# Recognition of a HigA antidote protein by a helical minibinder

A proline lodged in a helix, with a methionine beside it, was the most distinctive residue of the site examined here. It belonged to the target, a HigA family addiction module antidote protein from Puniceicoccaceae. All structures and binding outcomes described below were computed by a model, and none was measured in an experiment.

Target sequence: MTHKTHLPIDPPGTILLEEYLEPMGLTQKEVAEATGIAYVRFNEIIKGKRRINAEYSIRLGRYFGQHESFWQQMQADTDLRRIQAEKGPQIAREVRPARELASAR

Starting 82-residue minibinder: SIEELEREVEEEYGPDSPEAEFVRALRIVYYAYRREEGRGAKEKFLDILDRLVEFEQRYGELKDEATAERLKERLRRVIEAE

Predicted structure:
Amino acid sequence: MTHKTHLPIDPPGTILLEEYLEPMGLTQKEVAEATGIAYVRFNEIIKGKRRINAEYSIRLGRYFGQHESFWQQMQADTDLRRIQAEKGPQIAREVRPARELASAR
Amino acid sequence: SIEELEREVEEEYGPDSPEAEFVRALRIVYYAYRREEGRGAKEKFLDILDRLVEFEQRYGELKDEATAERLKERLRRVIEAE
């Protein structure tokens, strides 16, 4: 068993705040200004009330030296994990893979 | 130094490689720590380095775990030597 026990499943805003801003001593206001994201929208991202879209991901990635899709991928991962937890069994009952429905040819 | 490590990685793998991006992203964060924390910056950064590497591995372009681990340890040693 690897000693890496856990990848984050927290909302991207929580990761941004706790793993980047707080340890780096950056305020939300400073980062919002530097990235050109309106403070209210930035605060909503932090609180999990606003999703990180492509533009925000490009702005944040450029600021933190990350690939432009870094934050959008994290948002997508979180979205998928949330929906799988909430509706995964239901969707599995409702939707069958094409291979299971197709006859062998 | 970190800058020397970054240049070595760029030469080894290419300046636009996932490996170069990985090291560059971590250097940027470390330099932010140095500007903000002064004397304690090294220790604080080293404390969260493993977690930052996990995020870069998952959401950055460098996907090879063995390579990421080696570059992480090279970075750690360079920072500790400062």

Each variant was made from the best design so far, called the reference, and compared with it. Mutations always refer to the binder. The first reference was the starting design, which the model could not place reliably on the target.

## 1. R58→F + Y59→H + G60→A + E61→R

Per the model, R58→F + Y59→H + G60→A + E61→R probably lowered affinity for the target. The mutations altered charge and shape at the end of binder helix 3 and removed a flexible glycine from the following loop. Neither design had a dependable pose, so no contact explained the loss.

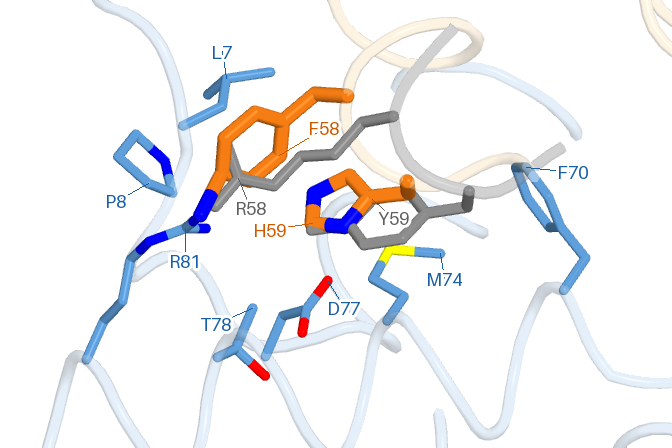
Y59→H and R58→F, with old side chains in gray, new ones in orange, and target residues including F70, M74 and D77 in blue. Only one of the repeated predictions is pictured each time, with dashes for its possible hydrogen bonds; the text follows the consensus of the predictions, so the two can differ.

## 2. I28→V

With I28→V in place, the target was predicted to be engaged about as well as by the reference. The mutation trimmed one carbon from a hydrophobic side chain in helix 2. Placement stayed uncertain, and isoleucine was retained.

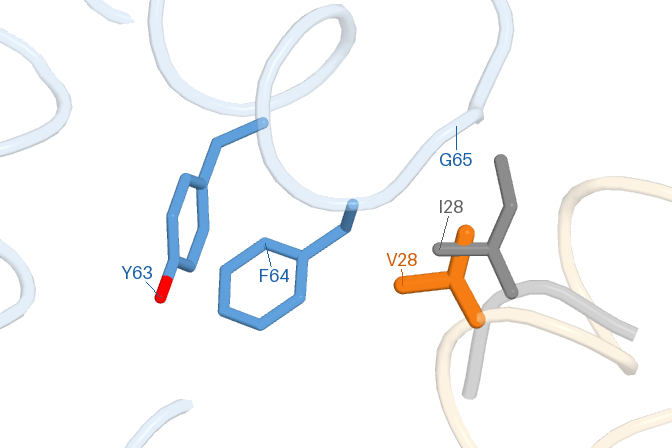
I28→V with target Y63, F64 and G65.

## 3. E65→R

Against the reference, E65→R likely tied on predicted binding. This charge reversal in helix 4 left the pose unresolved and was not kept.

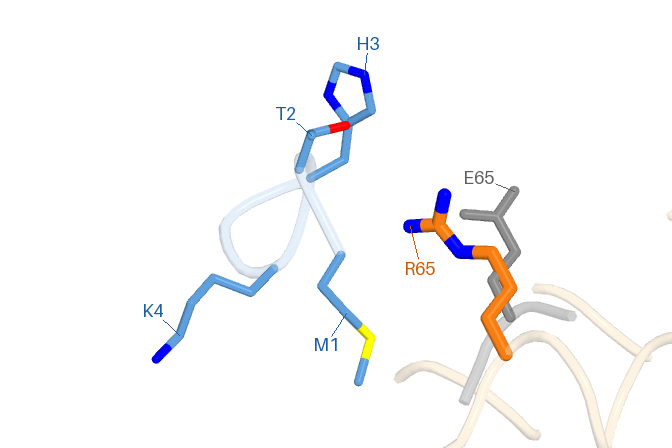
E65→R with target M1, T2, H3 and K4.

## 4. E56→D

The model indicated that E56→D probably reduced affinity. Aspartate preserved the negative charge in helix 3 but shortened its reach. Length may therefore have mattered, although there were no trustworthy contacts to show why. Glutamate stayed.

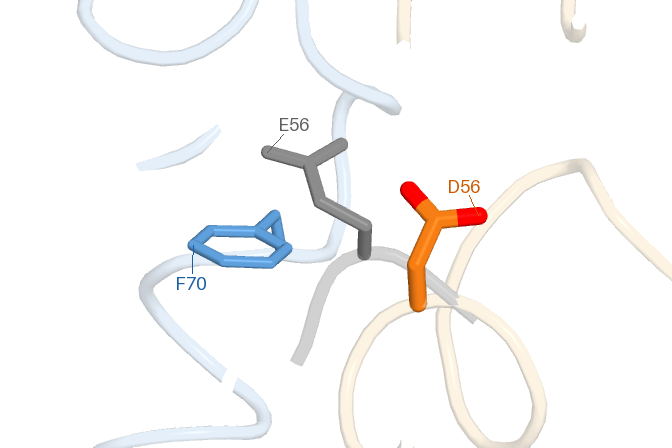
E56→D with target F70, the old binder laid onto the new pose.

## 5. R51→K + Y59→R + E65→D + E69→F

With R51→K + Y59→R + E65→D + E69→F, the modelled binder engaged the target less well than the reference did. Alongside two conservative exchanges, helix 3 traded an aromatic ring for a positive charge, and helix 4 traded an acid for a ring. With no settled pose, the cause remained unknown, and the variant was dropped.

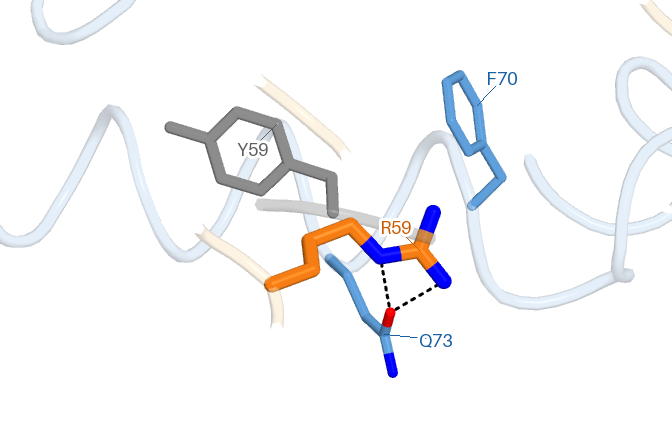
Y59→R with target F70 and Q73, the old binder laid onto the new pose.

## 6. R51→L + L52→V + R58→Q + Y59→R

Against the reference, R51→L + L52→V + R58→Q + Y59→R likely lost on computed binding. All four mutations lay in helix 3, placement was again unreliable, and none was kept. Variants 1 and 5 had also replaced binder Y59, which suggested a role for the tyrosine without isolating it.

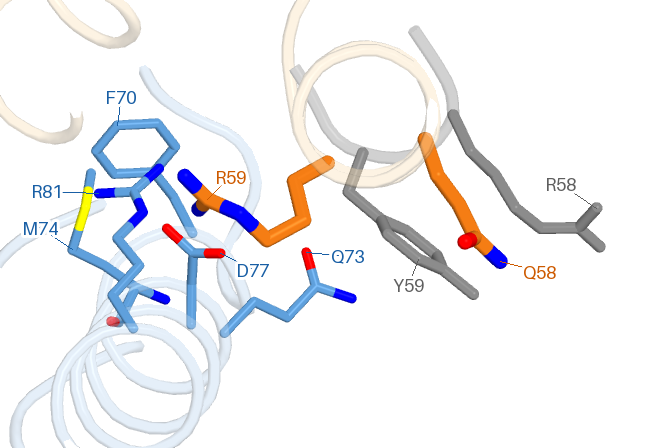
Y59→R and R58→Q with target F70, Q73, M74, D77 and R81, the old binder laid onto the new pose.

## 7. E21→K

Per the model, E21→K probably left affinity about unchanged. Reversing this charge in helix 2 produced no defined interface, and the starting design remained the reference.

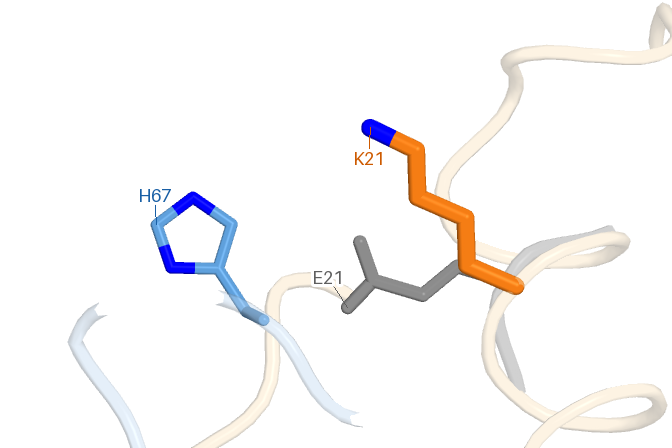
E21→K with target H67.

## 8. A25→S

With A25→S in place, the target was predicted to be engaged better than by the reference. The binder now took a defined pose, in which S25 of helix 2 grazed target F64, G65 and Q66. Serine added a hydroxyl with little bulk, plausibly suiting the polar backbone where a target helix turned into a loop. Such light contact did not fully explain the gain. This variant became the reference.

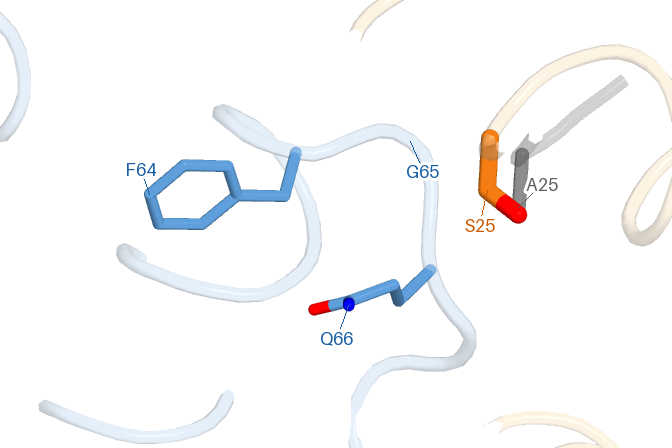
A25→S with target F64, G65 and Q66.

## 9. E56→K

Against the new reference, E56→K likely lost heavily on predicted binding. Binder E56, in helix 3, had rested against target F70, whereas with lysine the binder could no longer be placed reliably. Since aspartate had also fared worse, the position seemed to favor glutamate's combination of length and charge. E56 was retained.

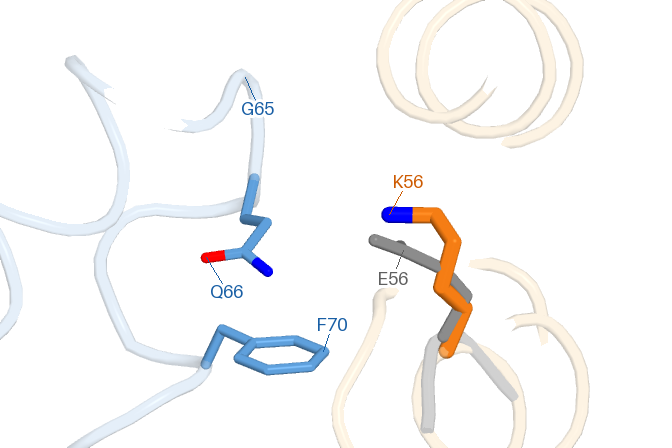
E56→K with target G65, Q66 and F70.

## 10. V29→L

By the model's estimate, V29→L probably weakened affinity. Binder V29, in helix 2, had offered a compact hydrophobic surface to the ring of target Y20 and the side chain of target M24. With leucine, the pose became uncertain. Its longer, differently branched shape may have fitted this particular interface poorly, and valine stayed.

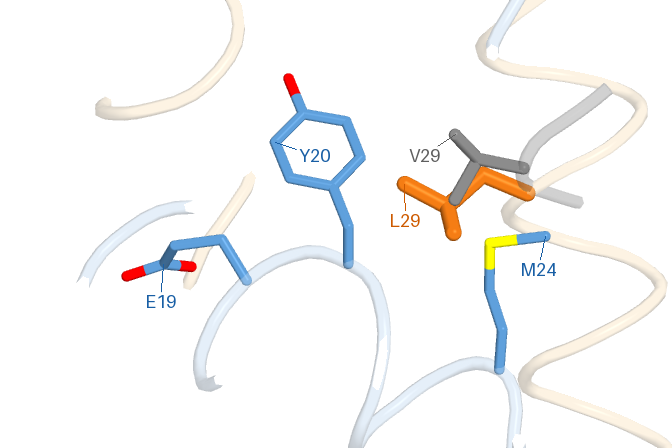
V29→L with target E19, Y20 and M24.

## 11. A32→G

With A32→G in place, the modelled engagement of the target was far better than that of the reference. The alanine in helix 2 had pressed against target M24, while glycine only brushed target P23 and M24. Elsewhere, binder Y33 gained a hydrogen bond to the backbone of target E19, and binder F55 settled against target F70. Binder E61 lost its hydrogen bond to target H67.

Glycine usually costs a helix some stability, but removing the methyl group may have let neighboring side chains seat more favorably. This variant became the reference.

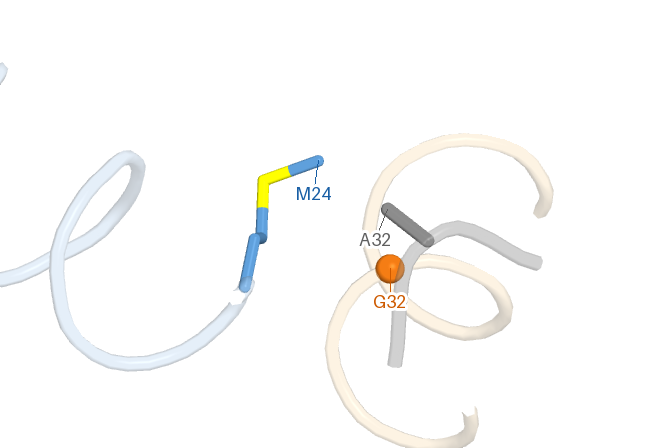
A32→G with target M24.

## 12. V29→Y

Against this reference, V29→Y likely lost by a wide margin on computed binding. Tyrosine kept valine's contacts with target Y20 and M24 and added a hydrogen bond to the backbone of target E19. However, binder Y33 lost its own bond to that backbone, and the backbone of binder Y59 lost its bond to target Q73. In this setting, the large ring apparently competed with a neighbor and disturbed the seating of helix 3. It was not kept.

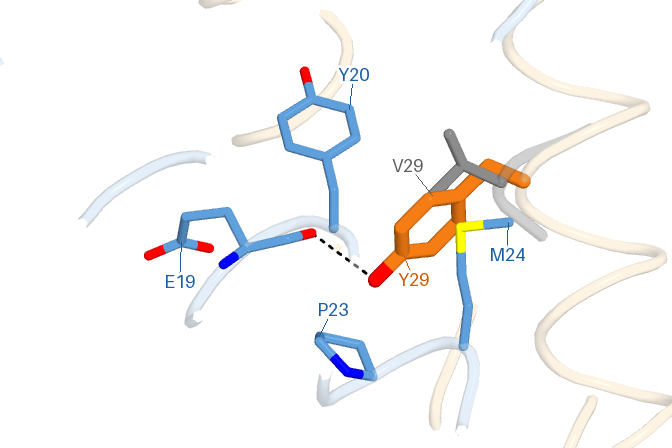
V29→Y with target E19, Y20, P23 and M24.

## 13. E37→H + G40→A + E54→A + F55→R

Per the model, E37→H + G40→A + E54→A + F55→R probably boosted affinity. In helix 2, binder E37 had scarcely reached target P23, whereas H37 formed a hydrogen bond to its backbone. Histidine can donate to a carbonyl, which a charged glutamate cannot.

In helix 3, binder F55 had lain against target P8, I15, F70 and M74. R55 instead lay along target I15 and E19 and formed a salt bridge with the latter, a use suited to arginine's hydrocarbon stem and charged tip. Binder R35 also gained a hydrogen bond to the backbone of target M24. Binder positions 40 and 54 made no lasting contact before or after.

The new polar contacts offered a plausible explanation, but no single mutation could be credited. All four were carried forward.

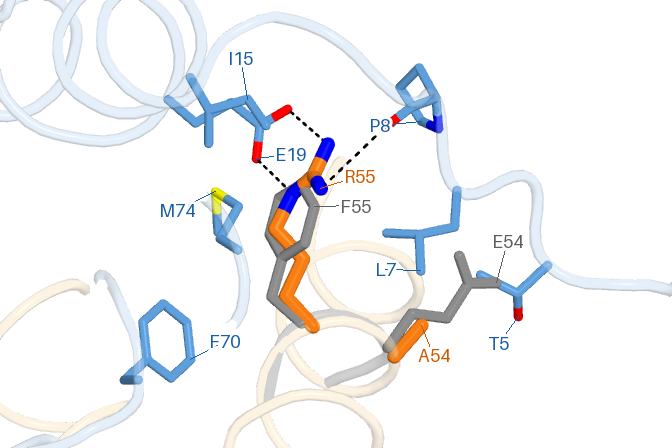
F55→R and E54→A with target residues including P8, I15, E19, F70 and M74.

## 14. V29→Y

With V29→Y placed in the updated reference, the target was predicted to be engaged about as well as before. Where valine had met target Y20 and M24, tyrosine now met target Y20, F64 and Q66 and hydrogen-bonded to Q66. Binder S25 gave up its backbone bond to target F64 and its contact with G65 for packing against Q66. Binder R35 exchanged its bond to target M24 for a salt bridge with target E30.

Unlike in variant 12, binder Y33 kept its hydrogen bond, which may explain why the same mutation was tolerated here. The reference kept valine.

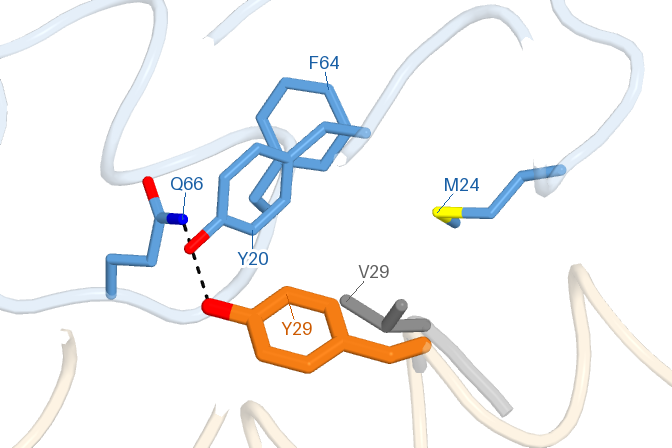
V29→Y with target Y20, M24, F64 and Q66.

## 15. E21→K + I28→E + Y33→W + D50→V

Against the reference, E21→K + I28→E + Y33→W + D50→V likely lost badly on predicted binding. Binder E21 had contacted target Q66 and H67 and hydrogen-bonded to the H67 backbone, but lysine only skimmed target G65. Binder I28 had covered target F64, but glutamate merely brushed target M24.

Binder W33 kept contact with target P23 and formed a main-chain hydrogen bond with it, yet lost tyrosine's bond to target E19 and its packing against target M24. Binder S25 lost its packing against target G65, and binder H37 its bond to target P23. Position 50, in binder helix 3, stayed off the interface.

Much of helix 2 thus appeared to loosen, perhaps partly because a charge replaced a hydrophobic contact. The individual effects could not be separated, and the variant was discarded.

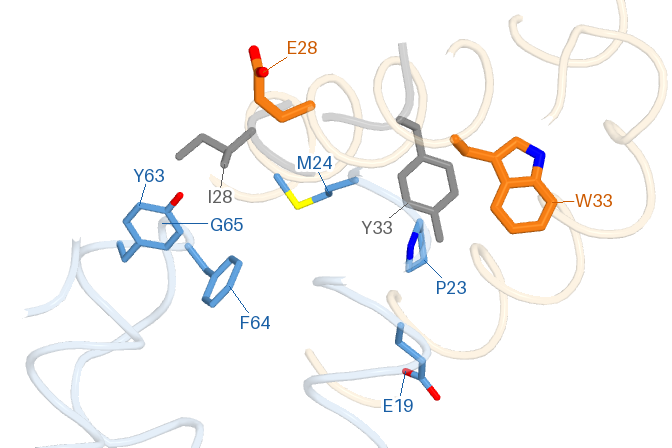
Y33→W and I28→E with target residues including E19, P23, M24 and F64.

## 16. E21→Q + S25→Y + I48→K + R51→K

The model suggested that E21→Q + S25→Y + I48→K + R51→K probably made little difference to affinity. In helix 2, Q21 reproduced glutamate's contacts with target Q66 and H67. Y25 replaced serine's contacts at target F64 and G65 with a hydrogen bond to target Y20 and packing against Y20 and Q66.

In helix 3, K51 preserved the salt bridge to target E19 and leaned against that residue, while K48 lost isoleucine's contact with it. Binder R35 lost its bond to target M24, and binder R55 and E56 lost their packing against target E19 and F70, respectively. Gains and losses may have cancelled, and the reference stood.

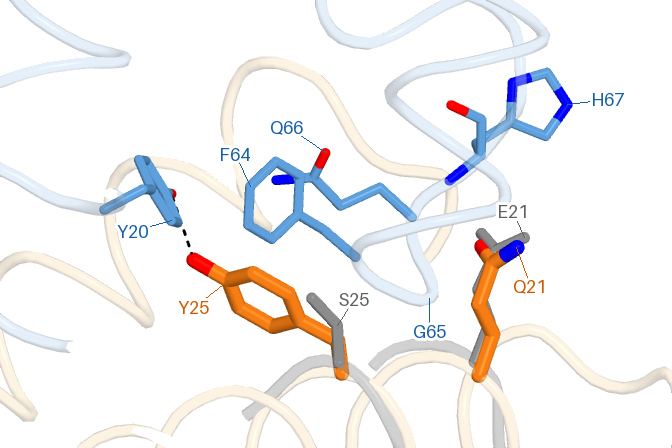
E21→Q and S25→Y with target Y20, F64, G65, Q66 and H67.

## 17. R35→M + H37→M + R55→H + Y59→L

With R35→M + H37→M + R55→H + Y59→L in place, the computed engagement was far worse than that of the reference, and no reliable pose remained. The methionines in helix 2 could not supply the side-chain hydrogen bonds made to the backbone of target M24 and P23. In helix 3, the shorter, mostly neutral histidine was a poor substitute in the salt bridge to target E19.

Binder Y59 had lain against target F70, Q73, M74 and D77, hydrogen-bonding to D77 and, through its backbone, to Q73. Leucine lacked both its ring and its hydroxyl. Any of these changes could have contributed, and none was kept.

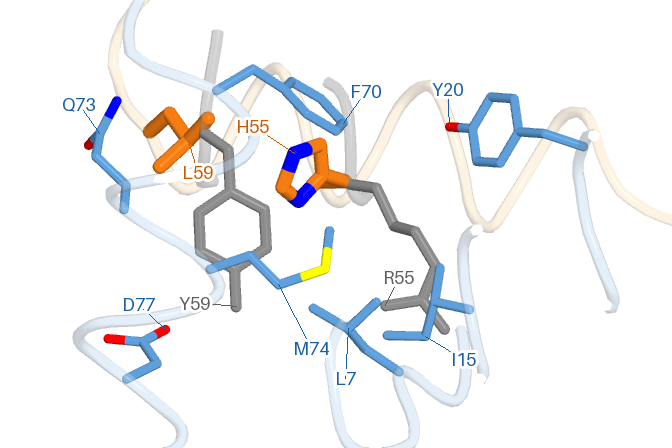
R55→H and Y59→L with target residues including I15, F70, Q73, M74 and D77, the variant laid onto the earlier design's pose.

## 18. R70→E

Against the reference, R70→E likely tied on predicted binding. Neither side chain at this helix 4 position held a steady contact with the target, consistent with the neutral result. Binder R51 gained packing against target E19, but the mutation was not carried forward.

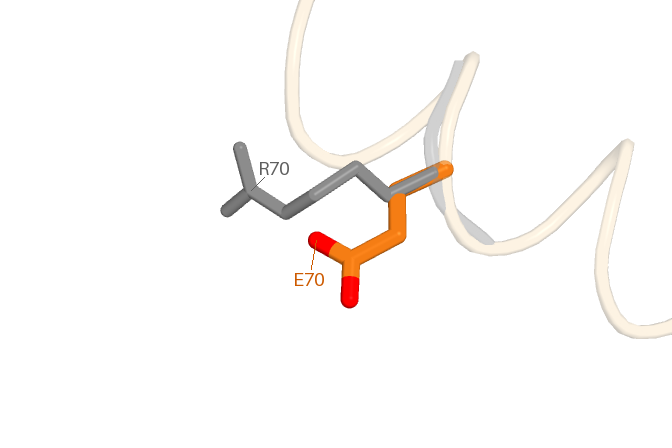
R70→E, with no target residue close enough to be drawn.

## What the predictions favored

Variant 13 was the best design overall, carrying A25→S + A32→G + E37→H + G40→A + E54→A + F55→R. Its predicted binding was far better than that of the start, and its interface was modelled with confidence.

Final sequence: SIEELEREVEEEYGPDSPEAEFVRSLRIVYYGYRREHGRAAKEKFLDILDRLVAREQRYGELKDEATAERLKERLRRVIEAE

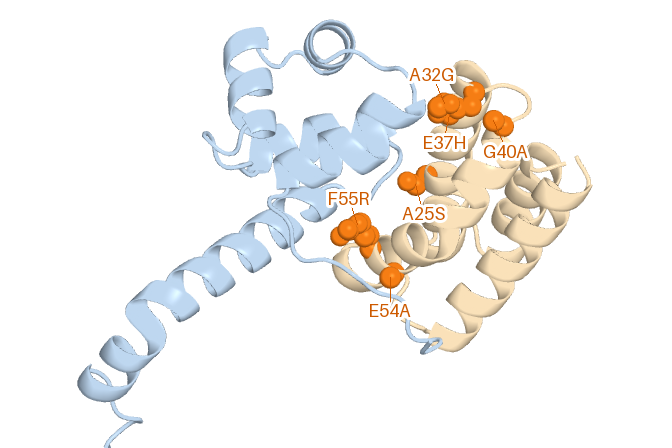
The whole final complex, with the target in pale blue, the binder in pale orange, and side chains that differ from the start as orange spheres.

The predictions favored an interface carried by binder helices 2 and 3. On helix 2, serine at 25 and glycine at 32 were the only individually demonstrated gains. Hydrophobic I28 and V29 covered target F64, Y20 and M24. Around them, binder E21, S25, Y33, R35 and H37 hydrogen-bonded to the target backbone, and glutamine could make the same contacts at 21.

On helix 3, the favored pattern set positive side chains at 51 and 55 against target E19, and another at 58 against target D77. Binder L52 met target Y20, glutamate was preferred at 56 beside target F70, and tyrosine at 59 combined broad packing with hydrogen bonding. Every variant that replaced this tyrosine fared worse, although each carried other mutations too.

The predictions argued against aspartate or lysine at binder position 56, leucine at 29, and combined changes that stripped away hydrophobic contacts and hydrogen bonds to the target backbone. Tyrosine at 29 was very costly in one setting and neutral in another, which left compact valine as the favored choice.